# Varying a nanobody against a PilT domain-containing protein

Target, a PilT domain-containing protein from the TACK group: MRLIDTSVLIEDVKKGVYEEGAISSITLIEVLRGIAPEKRVMVKELLEKSYELKSLDNEAILKYCELYDALKEKENLIRDADLLIASVAIAKNLELMTKDKDFERQKDLGLKLKLEK

Starting nanobody (VHH): EVQLVESGGGLVQAGGSLRLFCAASGFTSPFVLLAWLRQAPGKRREWVADILGETLTKYADSVKDRFTISRDNAKNTVSLQMNSLKPEDTAIYFCARGNLFVSRSESGEDPPYTYWGQGTQVTVSS

Predicted complex (target, then binder):
């Protein structure tokens, strides 16, 4: 089972394509903020029914701090949302599916990556 | 390949009923918002009803309680049951795929509908 990144999920929804997998709570937030307010509750319920939701738990929180320190040392920080998603993927031992090459920076830090492009 | 094809239009007397069908192929996702819109002669196209998934429906006030949208995923069809028809329901009815994502204010102007059928004529005589 893979963790599906926000950019992949948004594109799949736009194309009318479904791919079984997990999404993080960070991805849930990012998708929902792009949905019309009056449809958010129904879309949230459908997302939770269609994908396995992975929370930002204690292990992911500590992993985020490790990744942040490693990337900050190289002056190569990425968006907080992406770093949080990577942390969930590593903490849950899930392969992350994304179109964003910026995630390659964390492969040496334990991120399993399926790059879509 | 995405295709939307409407059928079921025709001439009906006021008070009658008609059922429209939209064949919606090329989608494998429950996240496909499908809508019916209509355009009467000389008027702008207006939203009638939409459905997300199988059960998440919404209707324009002018058709609420008279029209029912439904979706049969096994047949890849969406239908519009129209009851208690009035002459003002006379229009070309279009099936369309709605965009779930709102445009951001000035820069991200996605169209509200991304795929359209050819339309089917409904004429309600008095």
């Amino acid at each position: 089972m893979r963790l599906i990144d926000t950019s992949v999920l948004i594109e799949d929804v736009k194309k009318g394509v479904y791919e079984e997998g997990a999404i993080s709570s960070i991805t849930l937030i990012e998708v929902l903020r792009g949905i019309a307010p009056e449809k958010r509750v129904m879309v949230k319920e459908l997302l939770e029914k269609s994908y396995e939701l992975k929370s930002l738990d204690n292990e992911a929180i500590l992993k985020y701090c490790e990744l942040y320190d490693a990337l900050k040392e190289k002056e190569n920080l990425i968006r907080d949302a992406d770093l949080l998603i990577a942390s969930v993927a590593i903490a849950k031992n899930l392969e992350l599916m994304t179109k964003d090459k910026d995630f390659e920076r964390q492969k040496d830090l334990g991120l399993k990556l399926k790059l879509e492009k | 390949e995405v295709q939307l094809v409407e059928s079921g239009g025709g001439l009906v007397q006021a008070g009658g009923s008609l059922r429209l069908f939209c064949a919606a192929s090329g989608f494998t996702s429950p996240f496909v918002l499908l809508a019916w819109l209509r355009q009467a002669p000389g008027k702008r196209r207006e939203w009638v009803a939409d459905i997300l998934g199988e059960t998440l429906t919404k209707y324009a006030d002018s058709v609420k309680d008279r029209f029912t949208i439904s979706r049969d995923n096994a047949k890849n069809t969406v239908s519009l049951q129209m009851n208690s028809l009035k002459p003002e329901d006379t229009a070309i009815y279009f099936c369309a795929r709605g965009n779930l994502f709102v445009s951001r204010s000035e820069s991200g102007e996605d169209p509200p509908y991304t795929y359209w059928g050819q339309g089917t004529q409904v004429t309600v005589s008095s």

The site is largely helical. It offers nonpolar side chains, including V13, M42, L46 and L47, charged ones such as K14 and K39, and loop backbone at G16. The nanobody's CDR1 lies along target G16 to Y18, CDR2 meets K39 and M42, and CDR3 reaches V13, K14 and G34 to A36.

Each chain is numbered sequentially, without an antibody numbering scheme. Every structure and outcome here is computed, and none rests on a binding measurement. Each design is built on and compared with the current lead, initially the starting nanobody.

## Design 1: L56Y

In CDR2, L56 rests against target M42. With tyrosine here, predicted binding is improved, and this design becomes the current lead. Y56 keeps the M42 contact and hydrogen bonds to target E45, although binder D110 loses its salt bridge to K14. Tyrosine probably helps by serving a nonpolar and a polar neighbour at once.

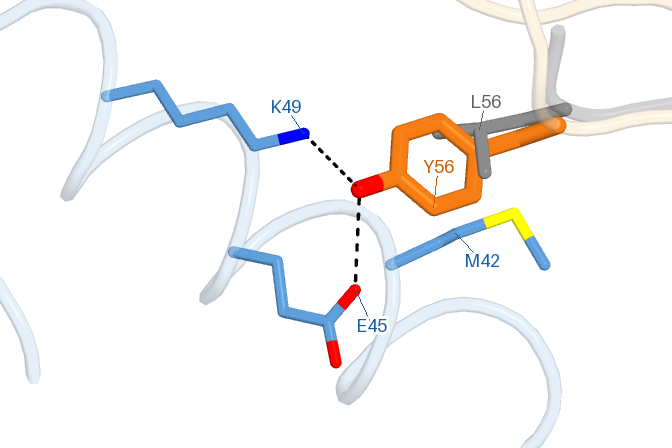
L56Y, with the old side chain in gray, the new one in orange and target M42, E45 and K49 in blue. Throughout, dashed lines are the polar contacts of just the one model drawn; the discussion ignores those that don't recur across predictions.

## Design 2: P30L+F31Y+L52P

Binder P30 touches target Y18 and L46, F31 sits among V13, L46, L47, S50 and Y51, and L52 covers M42 and L46. The combination comes out far behind in the prediction and is dropped. The model cannot place this nanobody reliably, so contacts offer no explanation, and no single mutation can be blamed.

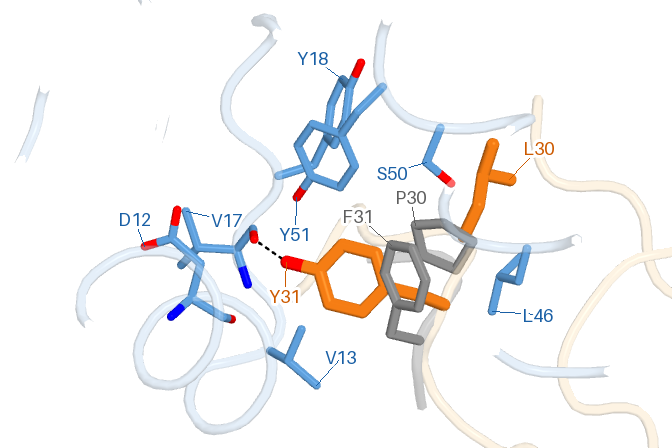
F31Y and P30L near target V13, Y18, L46, S50 and Y51.

## Design 3: Y56R

The current lead's Y56 spans target M42 and E45. Arginine reduces predicted binding, so tyrosine stays. R56 only grazes those residues and forms no salt bridge with E45, while binder T28 and S29 lose their hydrogen bonds to the target. A flexible, charged chain may cover methionine less well than a ring does.

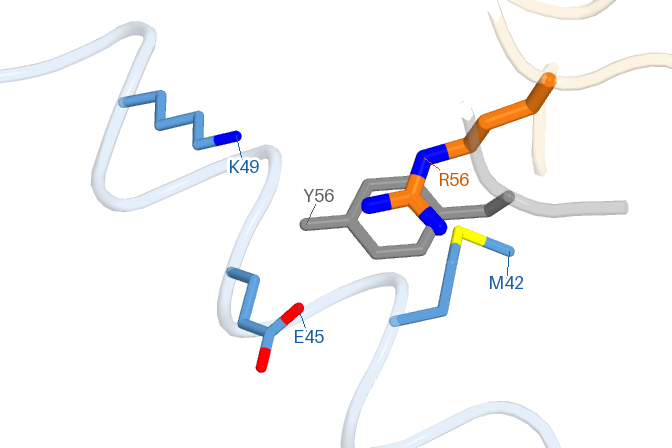
Y56R beside target M42, E45 and K49.

## Design 4: L100V

L100 in CDR3 lightly brushes target V13, G34 to A36, K39 and V43. The predicted effect of valine is negative, and leucine is retained. V100 settles against V43, but binder L33 and D50 lose hold of target K39, and P30 leaves L46. Seating a shorter, beta-branched residue may pull the other loops out of position.

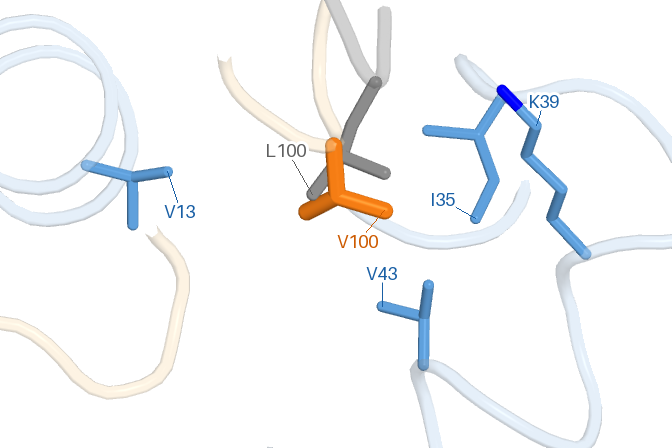
L100V among target V13, I35, K39 and V43.

## Design 5: F31Y+D50L+F101Y

Binder F31 occupies the patch around target L46 and L47, D50 pairs with K39, and F101 contacts I10, V13, K14, G34 and I35. Predicted binding is greatly reduced, and the current lead stands. No dependable binding geometry emerges. Adding hydroxyls to mostly nonpolar sites and removing a salt bridge could each be costly, but their effects cannot be separated.

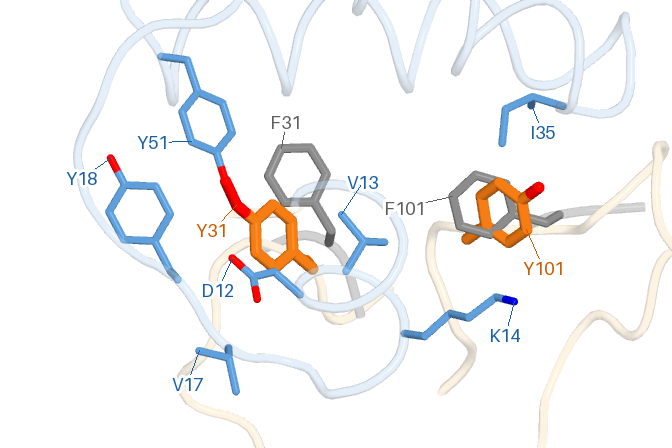
F31Y and F101Y with target V13, K14, Y18, I35 and Y51.

## Design 6: T28H

T28 in CDR1 hydrogen bonds to the backbone of target G16 and Y18. Predicted binding is essentially unchanged, and histidine is not adopted. H28 keeps the main-chain bond to G16, whereas the Y18 bond disappears, as does the bond from binder S29 to G16. The threonine side chain seems to contribute little.

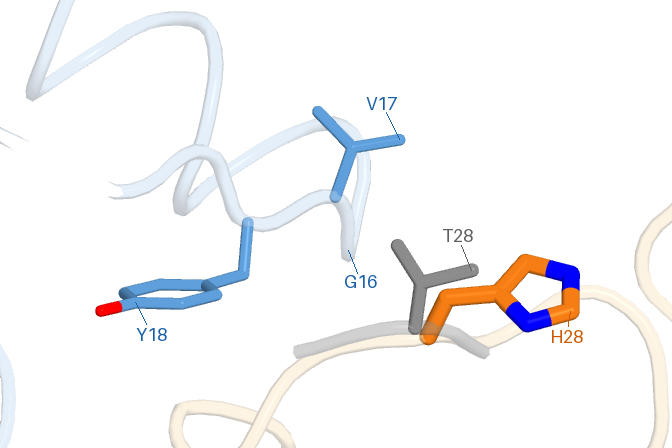
T28H alongside target G16, V17 and Y18.

## Design 7: L100T

Binder L100 lies loosely against the surface around target I35, K39 and V43. Threonine comes out behind in the prediction and is set aside. T100 only skims V43. Binder F101 gains contacts with V43 and L47, but the same K39 and L46 contacts vanish as with valine. This shared pattern suggests that side-chain length or branching matters here, whatever the polarity.

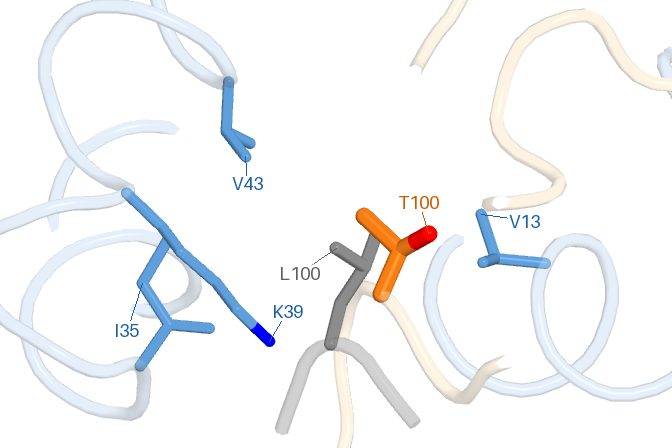
L100T among target V13, I35, K39 and V43.

## Design 8: Y56D

Binder Y56 lies on target M42 and hydrogen bonds to E45. Aspartate has a negative predicted effect, leaving the current lead in place. D56 hardly reaches M42, the nanobody shifts, and T28 and S29 lose their hydrogen bonds to the target loop. Losing the ring's coverage and the E45 bond is a plausible cause in this background.

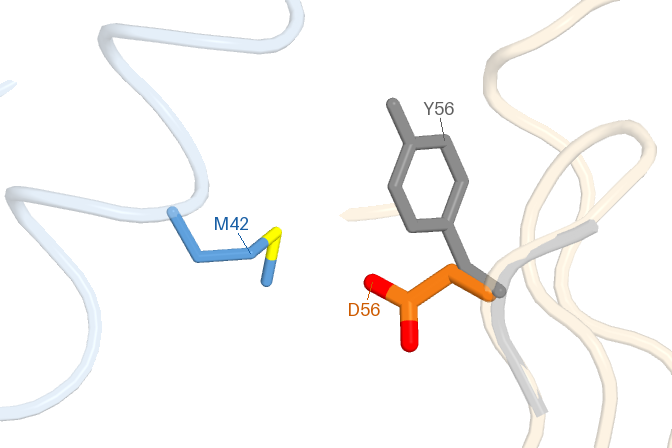
Y56D near target M42, with the old binder laid onto the new pose.

## Design 9: S29H

Binder S29 fits against target G16, V17 and Y18, with a main-chain bond to G16. Predicted binding is reduced, so serine remains. H29 preserves these contacts and adds hydrogen bonds to Y51 and the V17 backbone, but binder T28 loses its bond to Y18, and P30 its contact with L46. The larger residue may gain its bonds at its neighbours' expense.

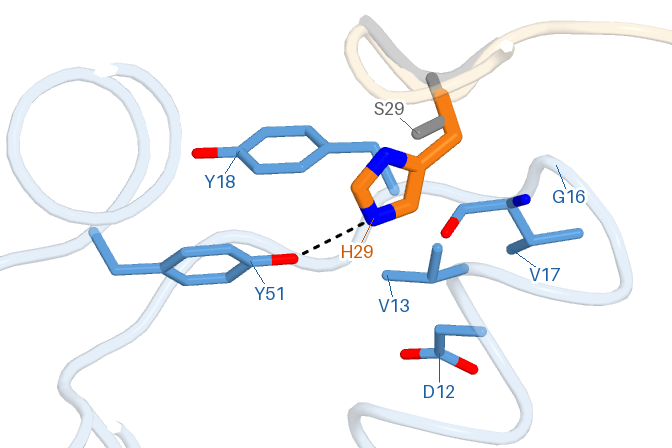
S29H with target G16, V17, Y18 and Y51.

## Design 10: Y56I

Isoleucine replaces the binder tyrosine that contacts target M42 and E45. The design falls behind in the prediction and is not kept. I56 touches M42 and L46, and packing grows elsewhere, but the E45 bond is gone, along with the bond from binder T28 to Y18. Like the original leucine, isoleucine lacks a polar tip, which may explain why both trail tyrosine.

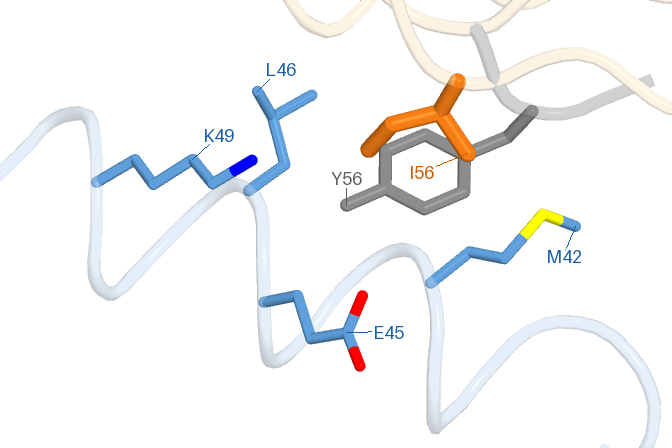
Y56I beside target M42, E45, L46 and K49.

## Design 11: V102S

V102 in CDR3 touches target A36 and makes a main-chain hydrogen bond with G34. The predicted effect is neutral, and valine stays. The S102 backbone bonds to target K39 instead, and binder L100 gains V43, while D50 loses its salt bridge and T28 its bond to Y18. Gains and losses appear to cancel.

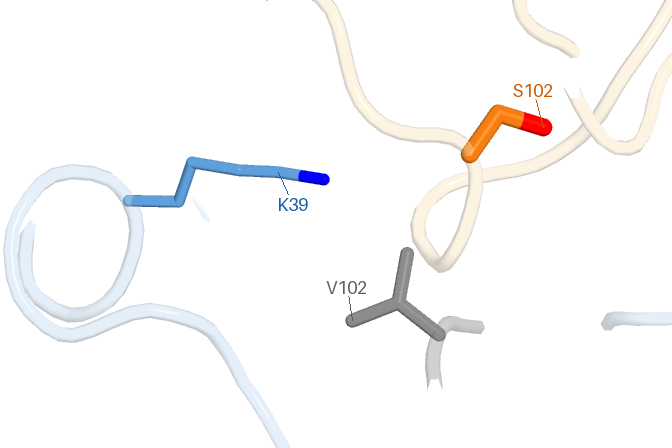
V102S near target K39, with the old binder laid onto the new pose.

## Design 12: G26N+K58D+R97Y

Binder G26 grazes target G16, K58 skims E38, K39 and M42, and R97 hydrogen bonds to the backbone of V13 and K14. The design comes out about level in the prediction and is not carried forward. N26 and D58 make no lasting contact, and Y97 only brushes G16. CDR1 loses its hydrogen bonds, perhaps offset by new packing of binder F31 on Y18 and of N99 and L100 on V13.

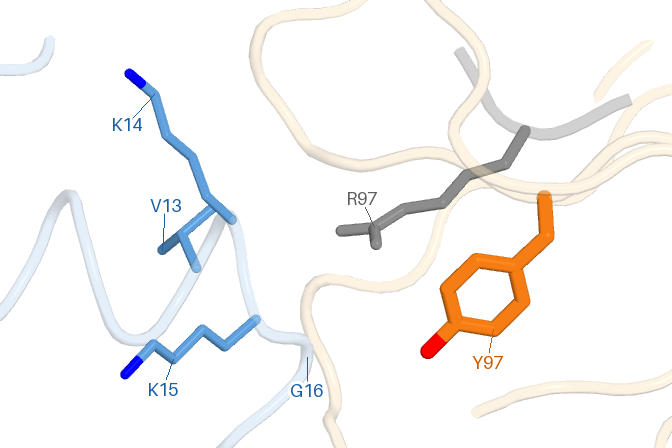
R97Y facing target V13, K14, K15 and G16.

## Design 13: T28A

Binder T28 bonds to target G16 through its main chain and to the Y18 backbone through its hydroxyl. Alanine leaves predicted binding about unchanged, and the current lead is retained. A28 keeps only the G16 bond. Together with T28H, this suggests that the hydroxyl is dispensable.

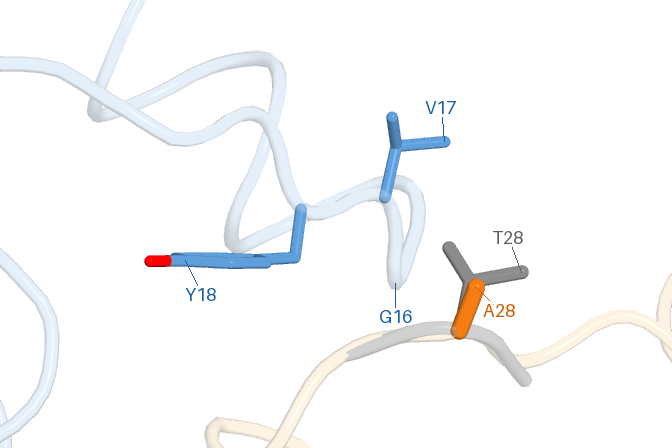
T28A alongside target G16, V17 and Y18.

## Design 14: G26Q+P30S+F101L

Binder G26 lies near target G16, P30 touches Y18 and L46, and F101 bridges I10, V13 and K14 to G34 and I35. The predicted effect is strongly negative, and the design is discarded. The modelled complex is too uncertain to interpret. Loss of the F101 ring is a candidate cause, since design 5 also alters it, but neither design isolates that position.

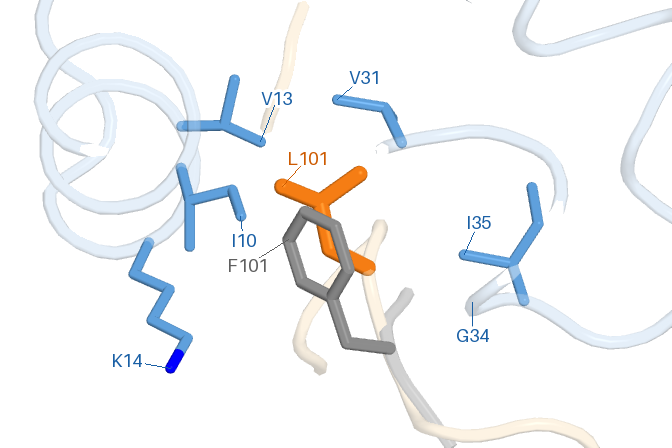
F101L among target I10, V13, K14, V31, G34 and I35.

## Design 15: P30S+L33E+Y56D

Binder P30 contacts target Y18 and L46, L33 leans on K39, and Y56 spans M42 and E45. This combination comes out ahead in the prediction, and all three mutations enter the current lead.

E33 lies along K39 and forms a salt bridge with it, while binder D50 loses its own. The N99 backbone also bonds to K39. D56 rests on M42, and S30 only grazes L46 and S50. Glutamate plausibly suits this lysine because it offers both a short hydrocarbon stretch and an opposite charge. Y56D alone reduces predicted binding, so its partners apparently outweigh or alter its effect, though neither can be credited individually.

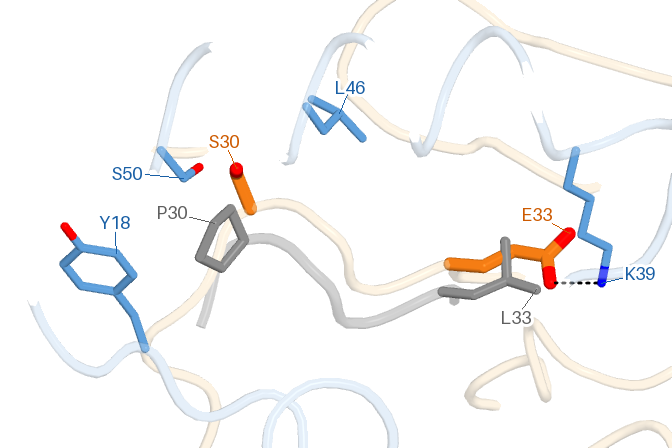
P30S and L33E with target Y18, K39, L46 and S50.

## Design 16: F31I

In CDR1, F31 contacts target V13, L46, L47, S50 and Y51. Predicted binding is improved with isoleucine, and the mutation is kept. I31 confines itself to L46 and L47. Binder S29 regains its packing on G16, while R97 loses contact with K15. A compact aliphatic residue may fit the leucines while letting CDR1 settle, although the contacts alone do not explain the gain.

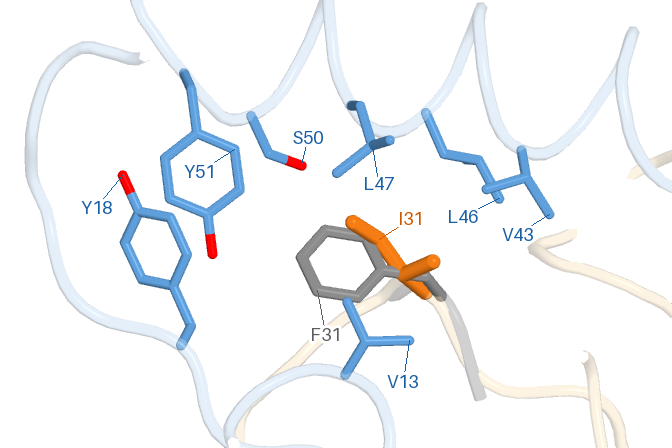
F31I among target V13, L46, L47, S50 and Y51.

## The resulting nanobody

Design 16 is the best overall and comes out far ahead of the start in the prediction, with a confidently modelled interface. Relative to the start, it carries P30S+F31I+L33E+L56D.

Final sequence: EVQLVESGGGLVQAGGSLRLFCAASGFTSSIVELAWLRQAPGKRREWVADILGETDTKYADSVKDRFTISRDNAKNTVSLQMNSLKPEDTAIYFCARGNLFVSRSESGEDPPYTYWGQGTQVTVSS

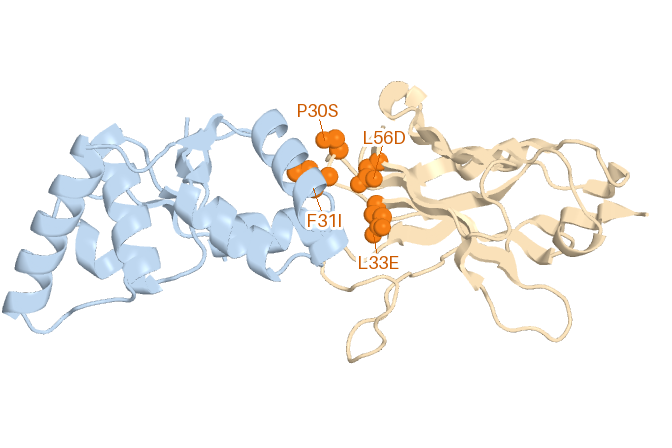
The final complex, with the target in pale blue, the binder in pale orange and side chains that differ from the start as orange spheres.

## What this target wants from a binder

The predictions favor nonpolar packing on target M42, L46 and L47, combined with polar contacts around K39. In the best design, binder I31 and L52 supply that packing, with isoleucine preferred to phenylalanine at 31, and the acidic E33 pairs with K39. In CDR3, L100 contacts target V43, the aromatic F101 covers V13, K14, G34 and I35, and N99 and V102 to R104 hydrogen bond to E38 or K39.

Along the target's G16 loop, backbone pairing appears to matter more than side chains: binder position 28 tolerates alanine or histidine, while 29 favors the small serine over histidine. At 56, tyrosine is the best single substitution tested, and aspartate is favored only in company with S30 and E33.

The predictions argue against valine or threonine at 100 and against arginine or isoleucine at 56. They also suggest caution with tyrosine at 31 and with replacing L52 or F101, although that evidence comes only from combined mutations.